Biochemist: A helical phenylalanine on the target meets both CDR2 and CDR3 of our nanobody. That target is the chaperone modulatory protein CbpM from Rhodobacterales: MKPATVQTAVVVSLSLDELCRFCQADRNWIIDLVEHGVLEPEGASVQSWQFHSVSIARAKKARRLNRDLGVNTAGVALVLDLLAEREEMLRRLAVLGDG

The nanobody starts as: QVQLVESGGGSVQAGGSLRLSCAASGSISSDSIMGWYRQAPGKQRELVAAIITVELIQYADFVKGRFTISRDNAKNTVYLQMNSLKPEDTAVYYCKAEVFGDGTSGGIRNYWGQGTQVTVSS

Backbone model:
């Protein structure tokens, strides 16, 4: 067993390769998610990308949609956008109910 | 629902060692991110170490090789071996779990332990 990869960090974040290992996903597939706006890493280039907890969670959900339901990356982008709109509408309804 | 219980804190002389343990109850998957944070009086809570996978470990810069995080999935426990302790390591140490796979939004649930005091005397 090779030694673990050890990094200095202020917050938990993953590089592209680390995210691919974490989600058991292809590198090009994760890049495609970024291109569709599903994931928004920090950093100017693929080699400097850092994904924090929100993007990690979205990547795992995207992988499940792809693996279990056969949704391609464009479909994942649409589904996640619709879910976000639904959550926003529910929050707005809850606020109005309080008013 | 996840509950985290830290143990292993206490008082030690500078240069000494302590081993912290964090036992998780409830459903913790092997892909949860486990970590240790610390908070000294009047300071913000800060990352000490996180174990993302058995092969992906992150440490704060101040650790400088003195601490080692490890995880035993069979026991649902994460450890922090702290060697070469310094007075500036005095703080309450908290275990954190970041659990994925939330049903509604697909987000993260964060769980914290109650903390364990570490005191390092000069």

Structural biologist: These structures and outcomes are computed, so experiments might tell a different story. Numbering is sequential along each chain, and all replacements are in the binder.

Biochemist: What does p.Ile108Val do in CDR3?

Structural biologist: The design ranks about level with the start, which remains the template, our best so far. Valine touches target Ser53 as isoleucine does, although binder Glu98 loses its hydrogen bond to that serine.

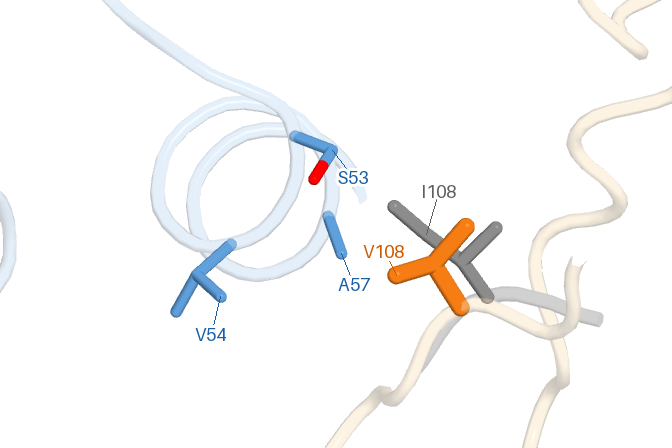
Replacement p.Ile108Val beside target Ser53, Val54 and Ala57, with the old side chain gray, the new orange and the target blue. Throughout, dashed lines are the polar contacts of just the one model drawn; the text counts only contacts that most of the models share.

Biochemist: And p.Ile33Leu in CDR1, with p.Thr104Gln and p.Ile108Leu in CDR3?

Structural biologist: The predicted effect is strongly negative. The original isoleucines rest against target Val12 and Ser53, while Thr104 grazes the target. This design cannot be placed reliably, leaving the cause unclear.

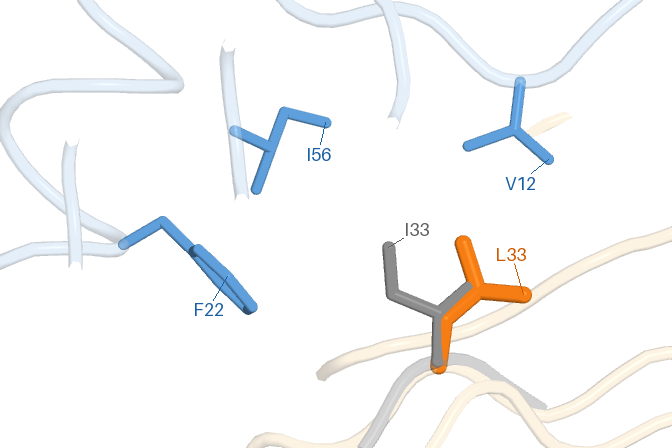
Replacement p.Ile33Leu, overlaid on the earlier pose, near target Val12, Phe22 and Ile56.

Biochemist: What about p.Tyr59Leu in CDR2?

Structural biologist: It ranks lower. Tyrosine lies against target Val6 and forms backbone hydrogen bonds with target Gln7 and Ala9; leucine keeps no stable contact. Tyrosine's side chain may help hold the backbones together.

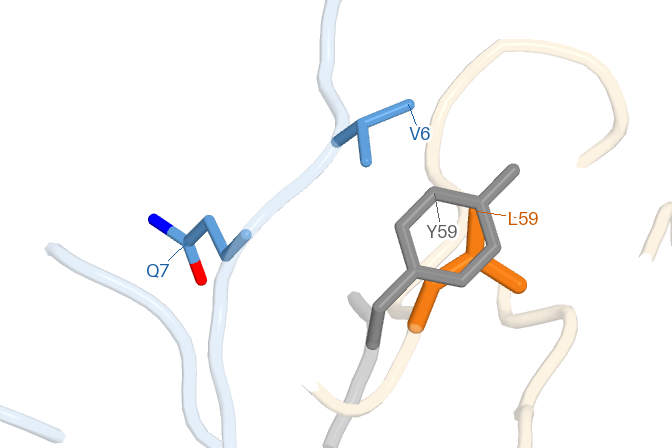
Replacement p.Tyr59Leu beside target Val6 and Gln7.

Biochemist: How do p.Leu56Ile and p.Thr104Glu fare?

Structural biologist: Together they are predicted to strengthen binding, and this becomes the template. In CDR2, residue 56 keeps target Glu18 and trades Thr5 for the more hydrophobic Leu14. Where threonine hardly reaches, Glu104 contacts target Leu83, forms a salt bridge with Arg86 and makes a backbone hydrogen bond to Glu87. The pose also shifts, and either replacement could be responsible.

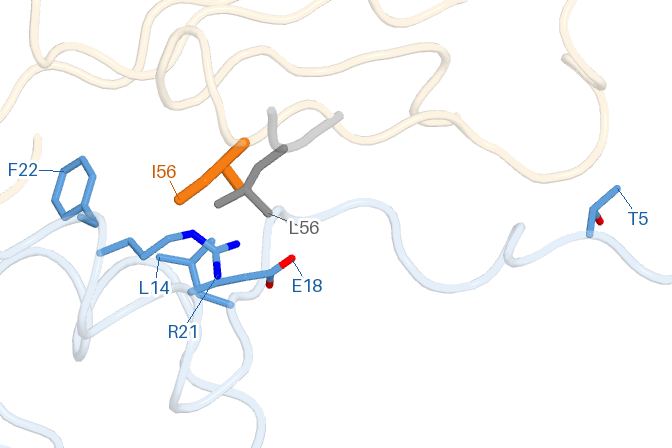
Replacement p.Leu56Ile among target Thr5, Leu14 and Glu18.

Biochemist: What happens with p.Ala50Leu in CDR2?

Structural biologist: It gives a much poorer predicted binder. Alanine only brushes target Val12; leucine presses against it, while binder Ile52 loses that contact. The added bulk probably crowds its neighbor.

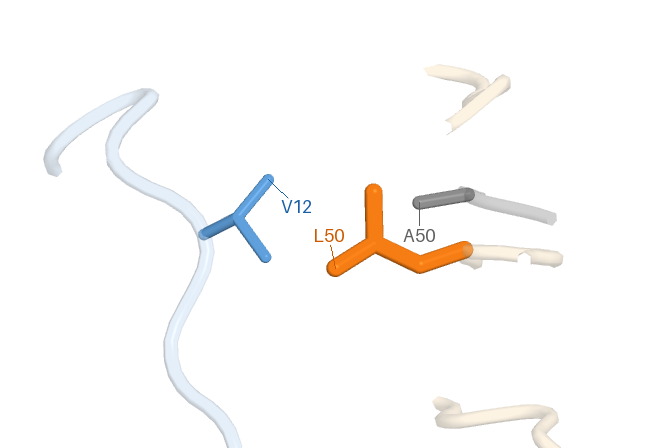
Replacement p.Ala50Leu beside target Val12.

Biochemist: And p.Ile52Val in CDR2, plus p.Ser105Ala and p.Gly106Asp in CDR3?

Structural biologist: The predicted effect is neutral, so the template stays. Val52 retains target Leu14 and Phe22 but loses Val12. Ala105 gives up serine's packing and its hydrogen bonds to target Glu87, and Asp106, like glycine, only skims the surface. New contacts elsewhere, with target Ala9 and Val11, may compensate.

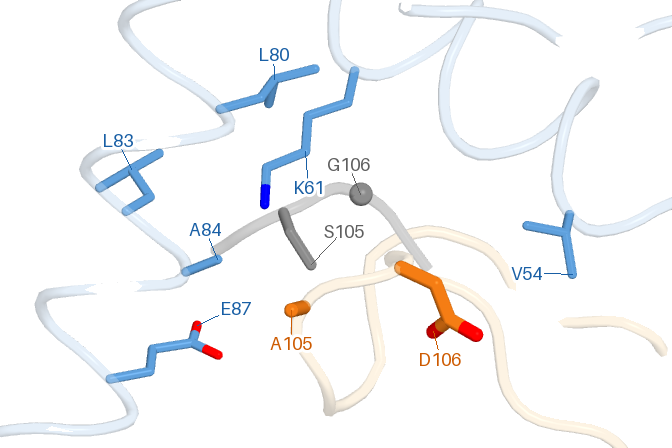
Replacements p.Ser105Ala and p.Gly106Asp near target Val54, Lys61 and Glu87.

Biochemist: What of p.Phe100Trp, p.Glu104Tyr and p.Gly107Leu, all in CDR3?

Structural biologist: That design ranks far lower. Trp100 lacks phenylalanine's contact with target Ile56. Tyr104 abandons the salt bridge for target Arg64, Leu65 and Asp68, and residue 107 moves from near target Ala57 onto Glu87. The pose shifts, perhaps to accommodate the larger side chains.

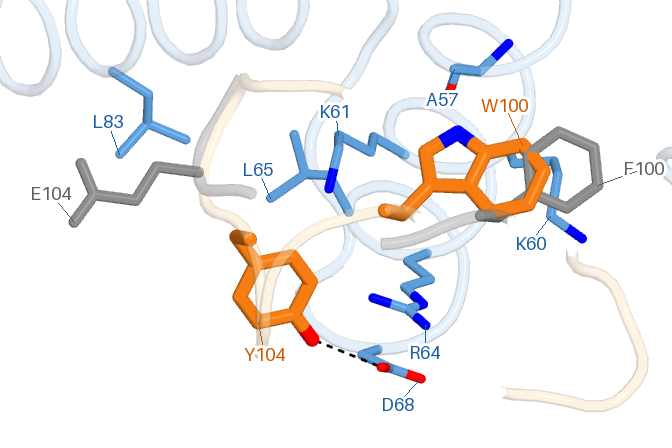
Replacements p.Phe100Trp and p.Glu104Tyr near target Lys60, Arg64 and Asp68.

Biochemist: How about p.Ile52Val, p.Val54Pro and p.Gly106Asp?

Structural biologist: The predicted effect is positive, making this the template. In a shifted pose, Val52 keeps target Val12 and Leu14 but releases Phe22. Binder Leu47 gains target Ala9 and Val11, and binder Thr53 gains target Leu14. Asp106 and Pro54, which replaces a valine with no lasting contact, scarcely meet the target. Proline might favorably stiffen CDR2, but its contribution is not isolated.

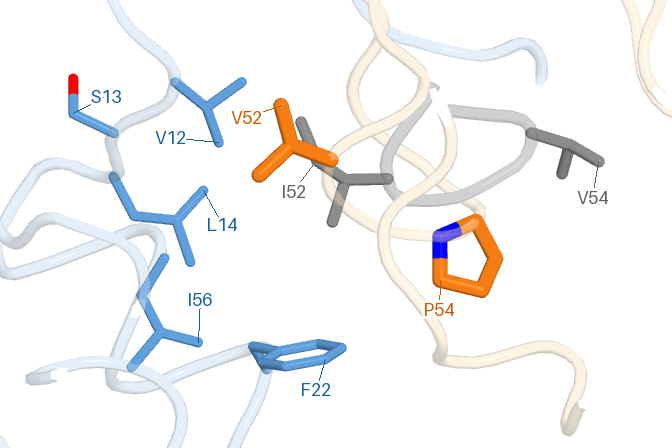
Replacements p.Ile52Val and p.Val54Pro near target Val12, Leu14 and Phe22, with the old binder overlaid on the new pose.

Biochemist: And p.Ile57Gln, p.Tyr59Phe and p.Ser105Tyr?

Structural biologist: They are predicted to weaken binding. CDR2 residues 57 and 59 lose their packing and their backbone pairing with target Thr5, Gln7 and Ala9. Residue 105 exchanges target Ala84 and Glu87 for Lys61 and Leu83. Losing the strand pairing seems the likeliest cost.

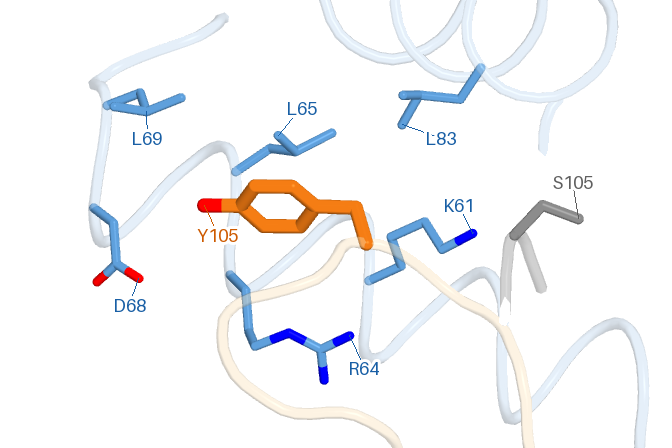
Replacement p.Ser105Tyr near target Lys61 and Leu83, with the old binder overlaid on the new pose.

Biochemist: What comes of p.Asp31Tyr, p.Ile33Gln and p.Ile56Thr?

Structural biologist: A far poorer predicted binder. In the template, Asp31 of CDR1 pairs with the positive charge of target Lys60, while the isoleucines contact target Val12 and Glu18. Removing that charge and hydrophobic surface could matter, but no dependable pose emerges to show how.

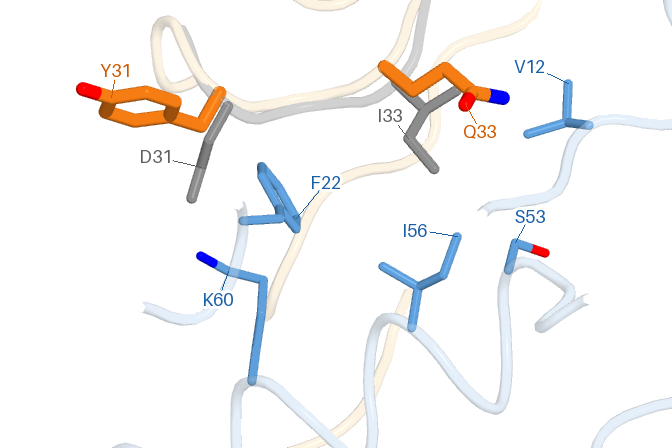
Replacements p.Asp31Tyr and p.Ile33Gln, overlaid on the earlier pose, near target Val12, Phe22 and Lys60.

Biochemist: Where does p.Tyr59Asn rank?

Structural biologist: Lower than the template. Tyrosine's contacts with target Val6, Gln7 and Ala9 disappear, and the pose moves. Like leucine, a small polar side chain apparently cannot support the pairing.

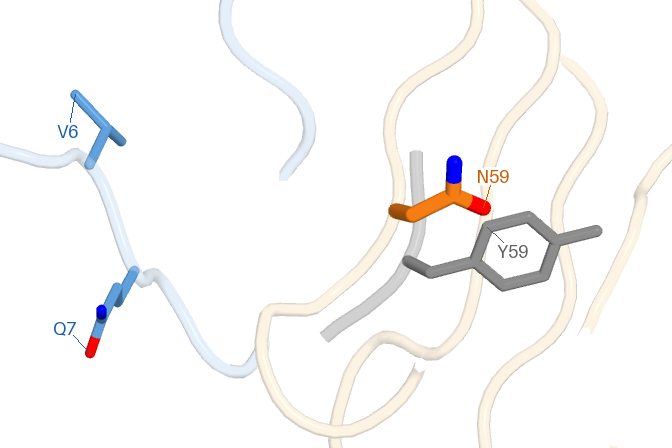
Replacement p.Tyr59Asn beside target Val6 and Gln7.

Biochemist: And p.Val52Gln?

Structural biologist: It is predicted to weaken binding greatly. Valine nestles against target Val12 and Leu14, whereas the glutamine design has no trustworthy placement. A polar amide presumably suits this greasy patch poorly.

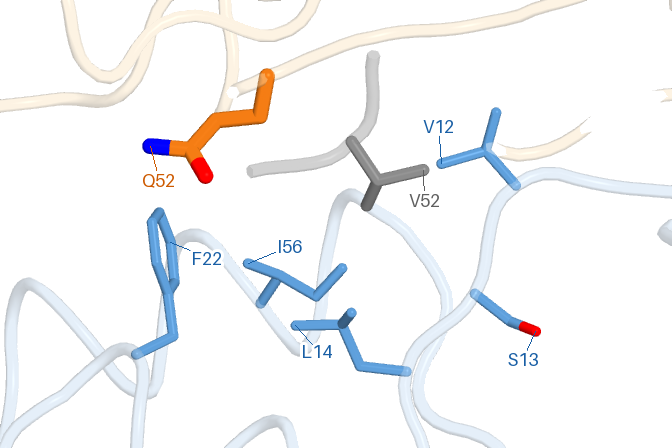
Replacement p.Val52Gln, overlaid on the earlier pose, near target Val12 and Leu14.

Biochemist: What does p.Ser105Ala do alone?

Structural biologist: It ranks higher and becomes the template. Alanine loses serine's side-chain hydrogen bond to target Glu87 but rests against that residue, keeping the backbone bond and the contact with target Ala84. The hydroxyl seems dispensable here, though the contacts hardly explain the gain. The earlier neutral combination suggests that context matters.

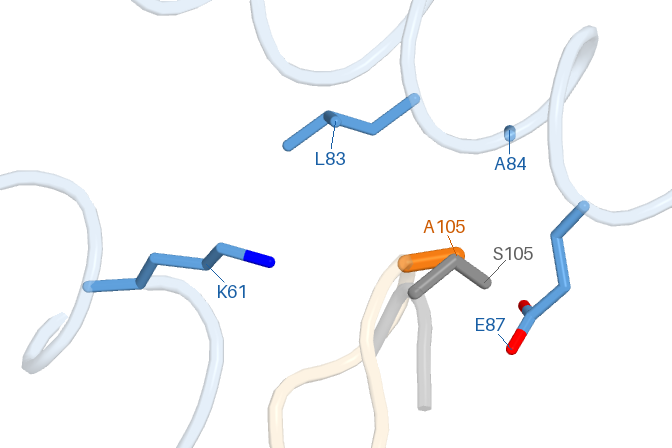
Replacement p.Ser105Ala beside target Ala84 and Glu87.

Biochemist: How do p.Val52Ile, p.Ile56Glu and p.Asp106Gly compare?

Structural biologist: Their predicted effect is sharply negative. Ile52 adds target Phe22, and Gly106 loses target Val54. Glu56 gains a salt bridge to target Arg21 but leaves Thr5 and Leu14 and sits beside the negative Glu18. As the pose shifts, binder Glu104 also approaches target Glu87, so repulsion plausibly contributes.

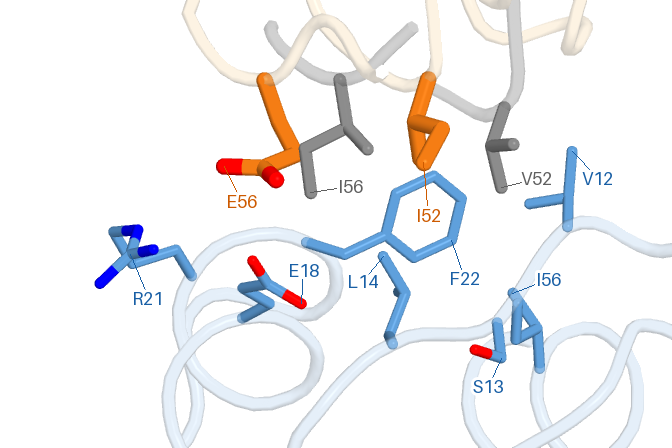
Replacements p.Val52Ile and p.Ile56Glu near target Leu14, Glu18, Arg21 and Phe22.

Biochemist: What about p.Gly101Thr with p.Gly103Asn in CDR3?

Structural biologist: This is a poorer predicted binder. The glycines make little or no contact; Thr101 adds a backbone hydrogen bond to target Lys61, while Asn103 remains peripheral. Meanwhile binder Asp31, Leu47 and Val52 lose target Phe22, Ala9 and Val12, respectively. Glycine's flexibility may help the whole interface settle.

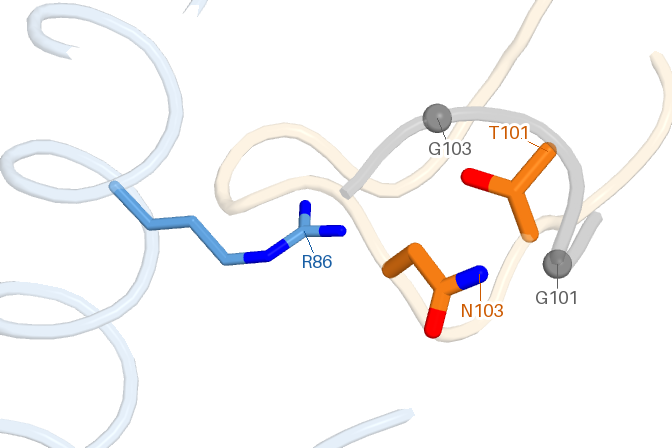
Replacements p.Gly103Asn and p.Gly101Thr with target Arg86, the old binder overlaid on the new pose.

Biochemist: And p.Ile57Val with p.Phe100Val?

Structural biologist: The design ranks much lower. Val57 loses target Ala4 and the backbone pairing with Thr5 and Gln7. Where phenylalanine spans target Phe22, Ile56, Ala57 and Lys60, Val100 reaches only Ala57. Either smaller side chain could leave the interface underfilled.

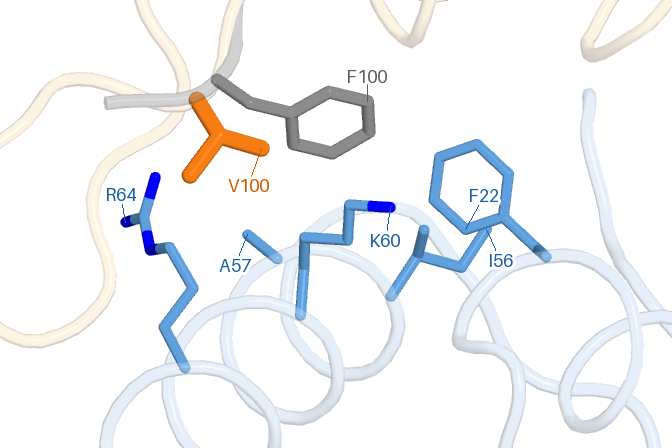
Replacement p.Phe100Val among target Phe22, Ile56, Ala57 and Lys60.

Biochemist: What follows from p.Asp31Gln, p.Tyr59Thr and p.Glu104Asp?

Structural biologist: They are predicted to weaken binding substantially. Gln31 reduces the salt bridge with target Lys60 to a hydrogen bond, Thr59 lets go of the target strand, and Asp104 loses the backbone bond that glutamate now makes to target Lys61. The pose shifts too, and these effects cannot be separated.

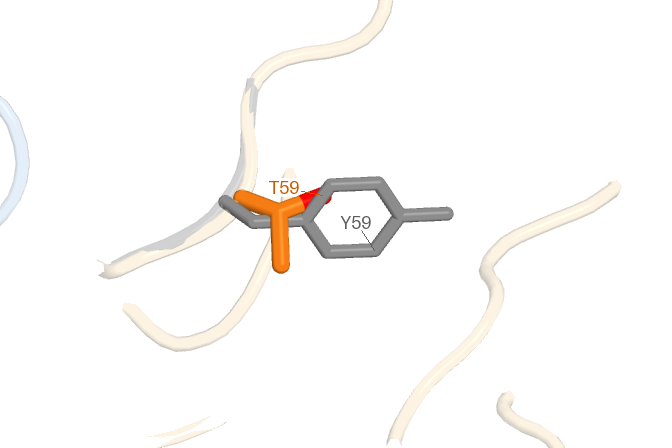
Replacement p.Tyr59Thr, with the old binder overlaid on the new pose.

Biochemist: Which design ranks highest overall?

Structural biologist: The template carrying p.Ile52Val, p.Val54Pro, p.Leu56Ile, p.Thr104Glu, p.Ser105Ala and p.Gly106Asp. It is a far better predicted binder than the start, with a confidently modelled interface: QVQLVESGGGSVQAGGSLRLSCAASGSISSDSIMGWYRQAPGKQRELVAAIVTPEIIQYADFVKGRFTISRDNAKNTVYLQMNSLKPEDTAVYYCKAEVFGDGEADGIRNYWGQGTQVTVSS

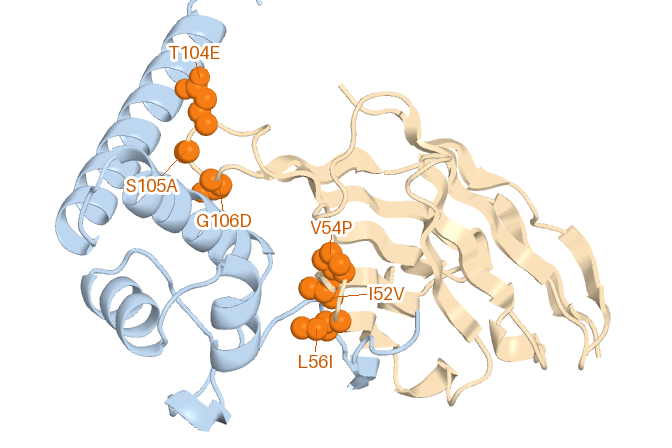
The whole final complex, target pale blue and binder pale orange, with side chains that differ from the start as orange spheres.

Biochemist: So what does this target want from a binder?

Structural biologist: The predictions favor CDR2 pairing with the target's N-terminal strand, supported by binder Ile57 and especially Tyr59. Against target Val12 and Leu14, they favor modest hydrophobic side chains at binder positions 33, 52 and 56, with a small alanine at 50. Around target Phe22 and Lys60, they favor the ring of binder Phe100 and the charge of binder Asp31. Further along CDR3, they prefer glycines at 101 and 103, glutamate at 104 and alanine at 105.

They disfavor bulk at binder position 50, a polar amide at 52 and replacing Tyr59. Acid at 56 and resizing Phe100 also look unfavorable, though that evidence, like much of the rest, comes only from combined replacements.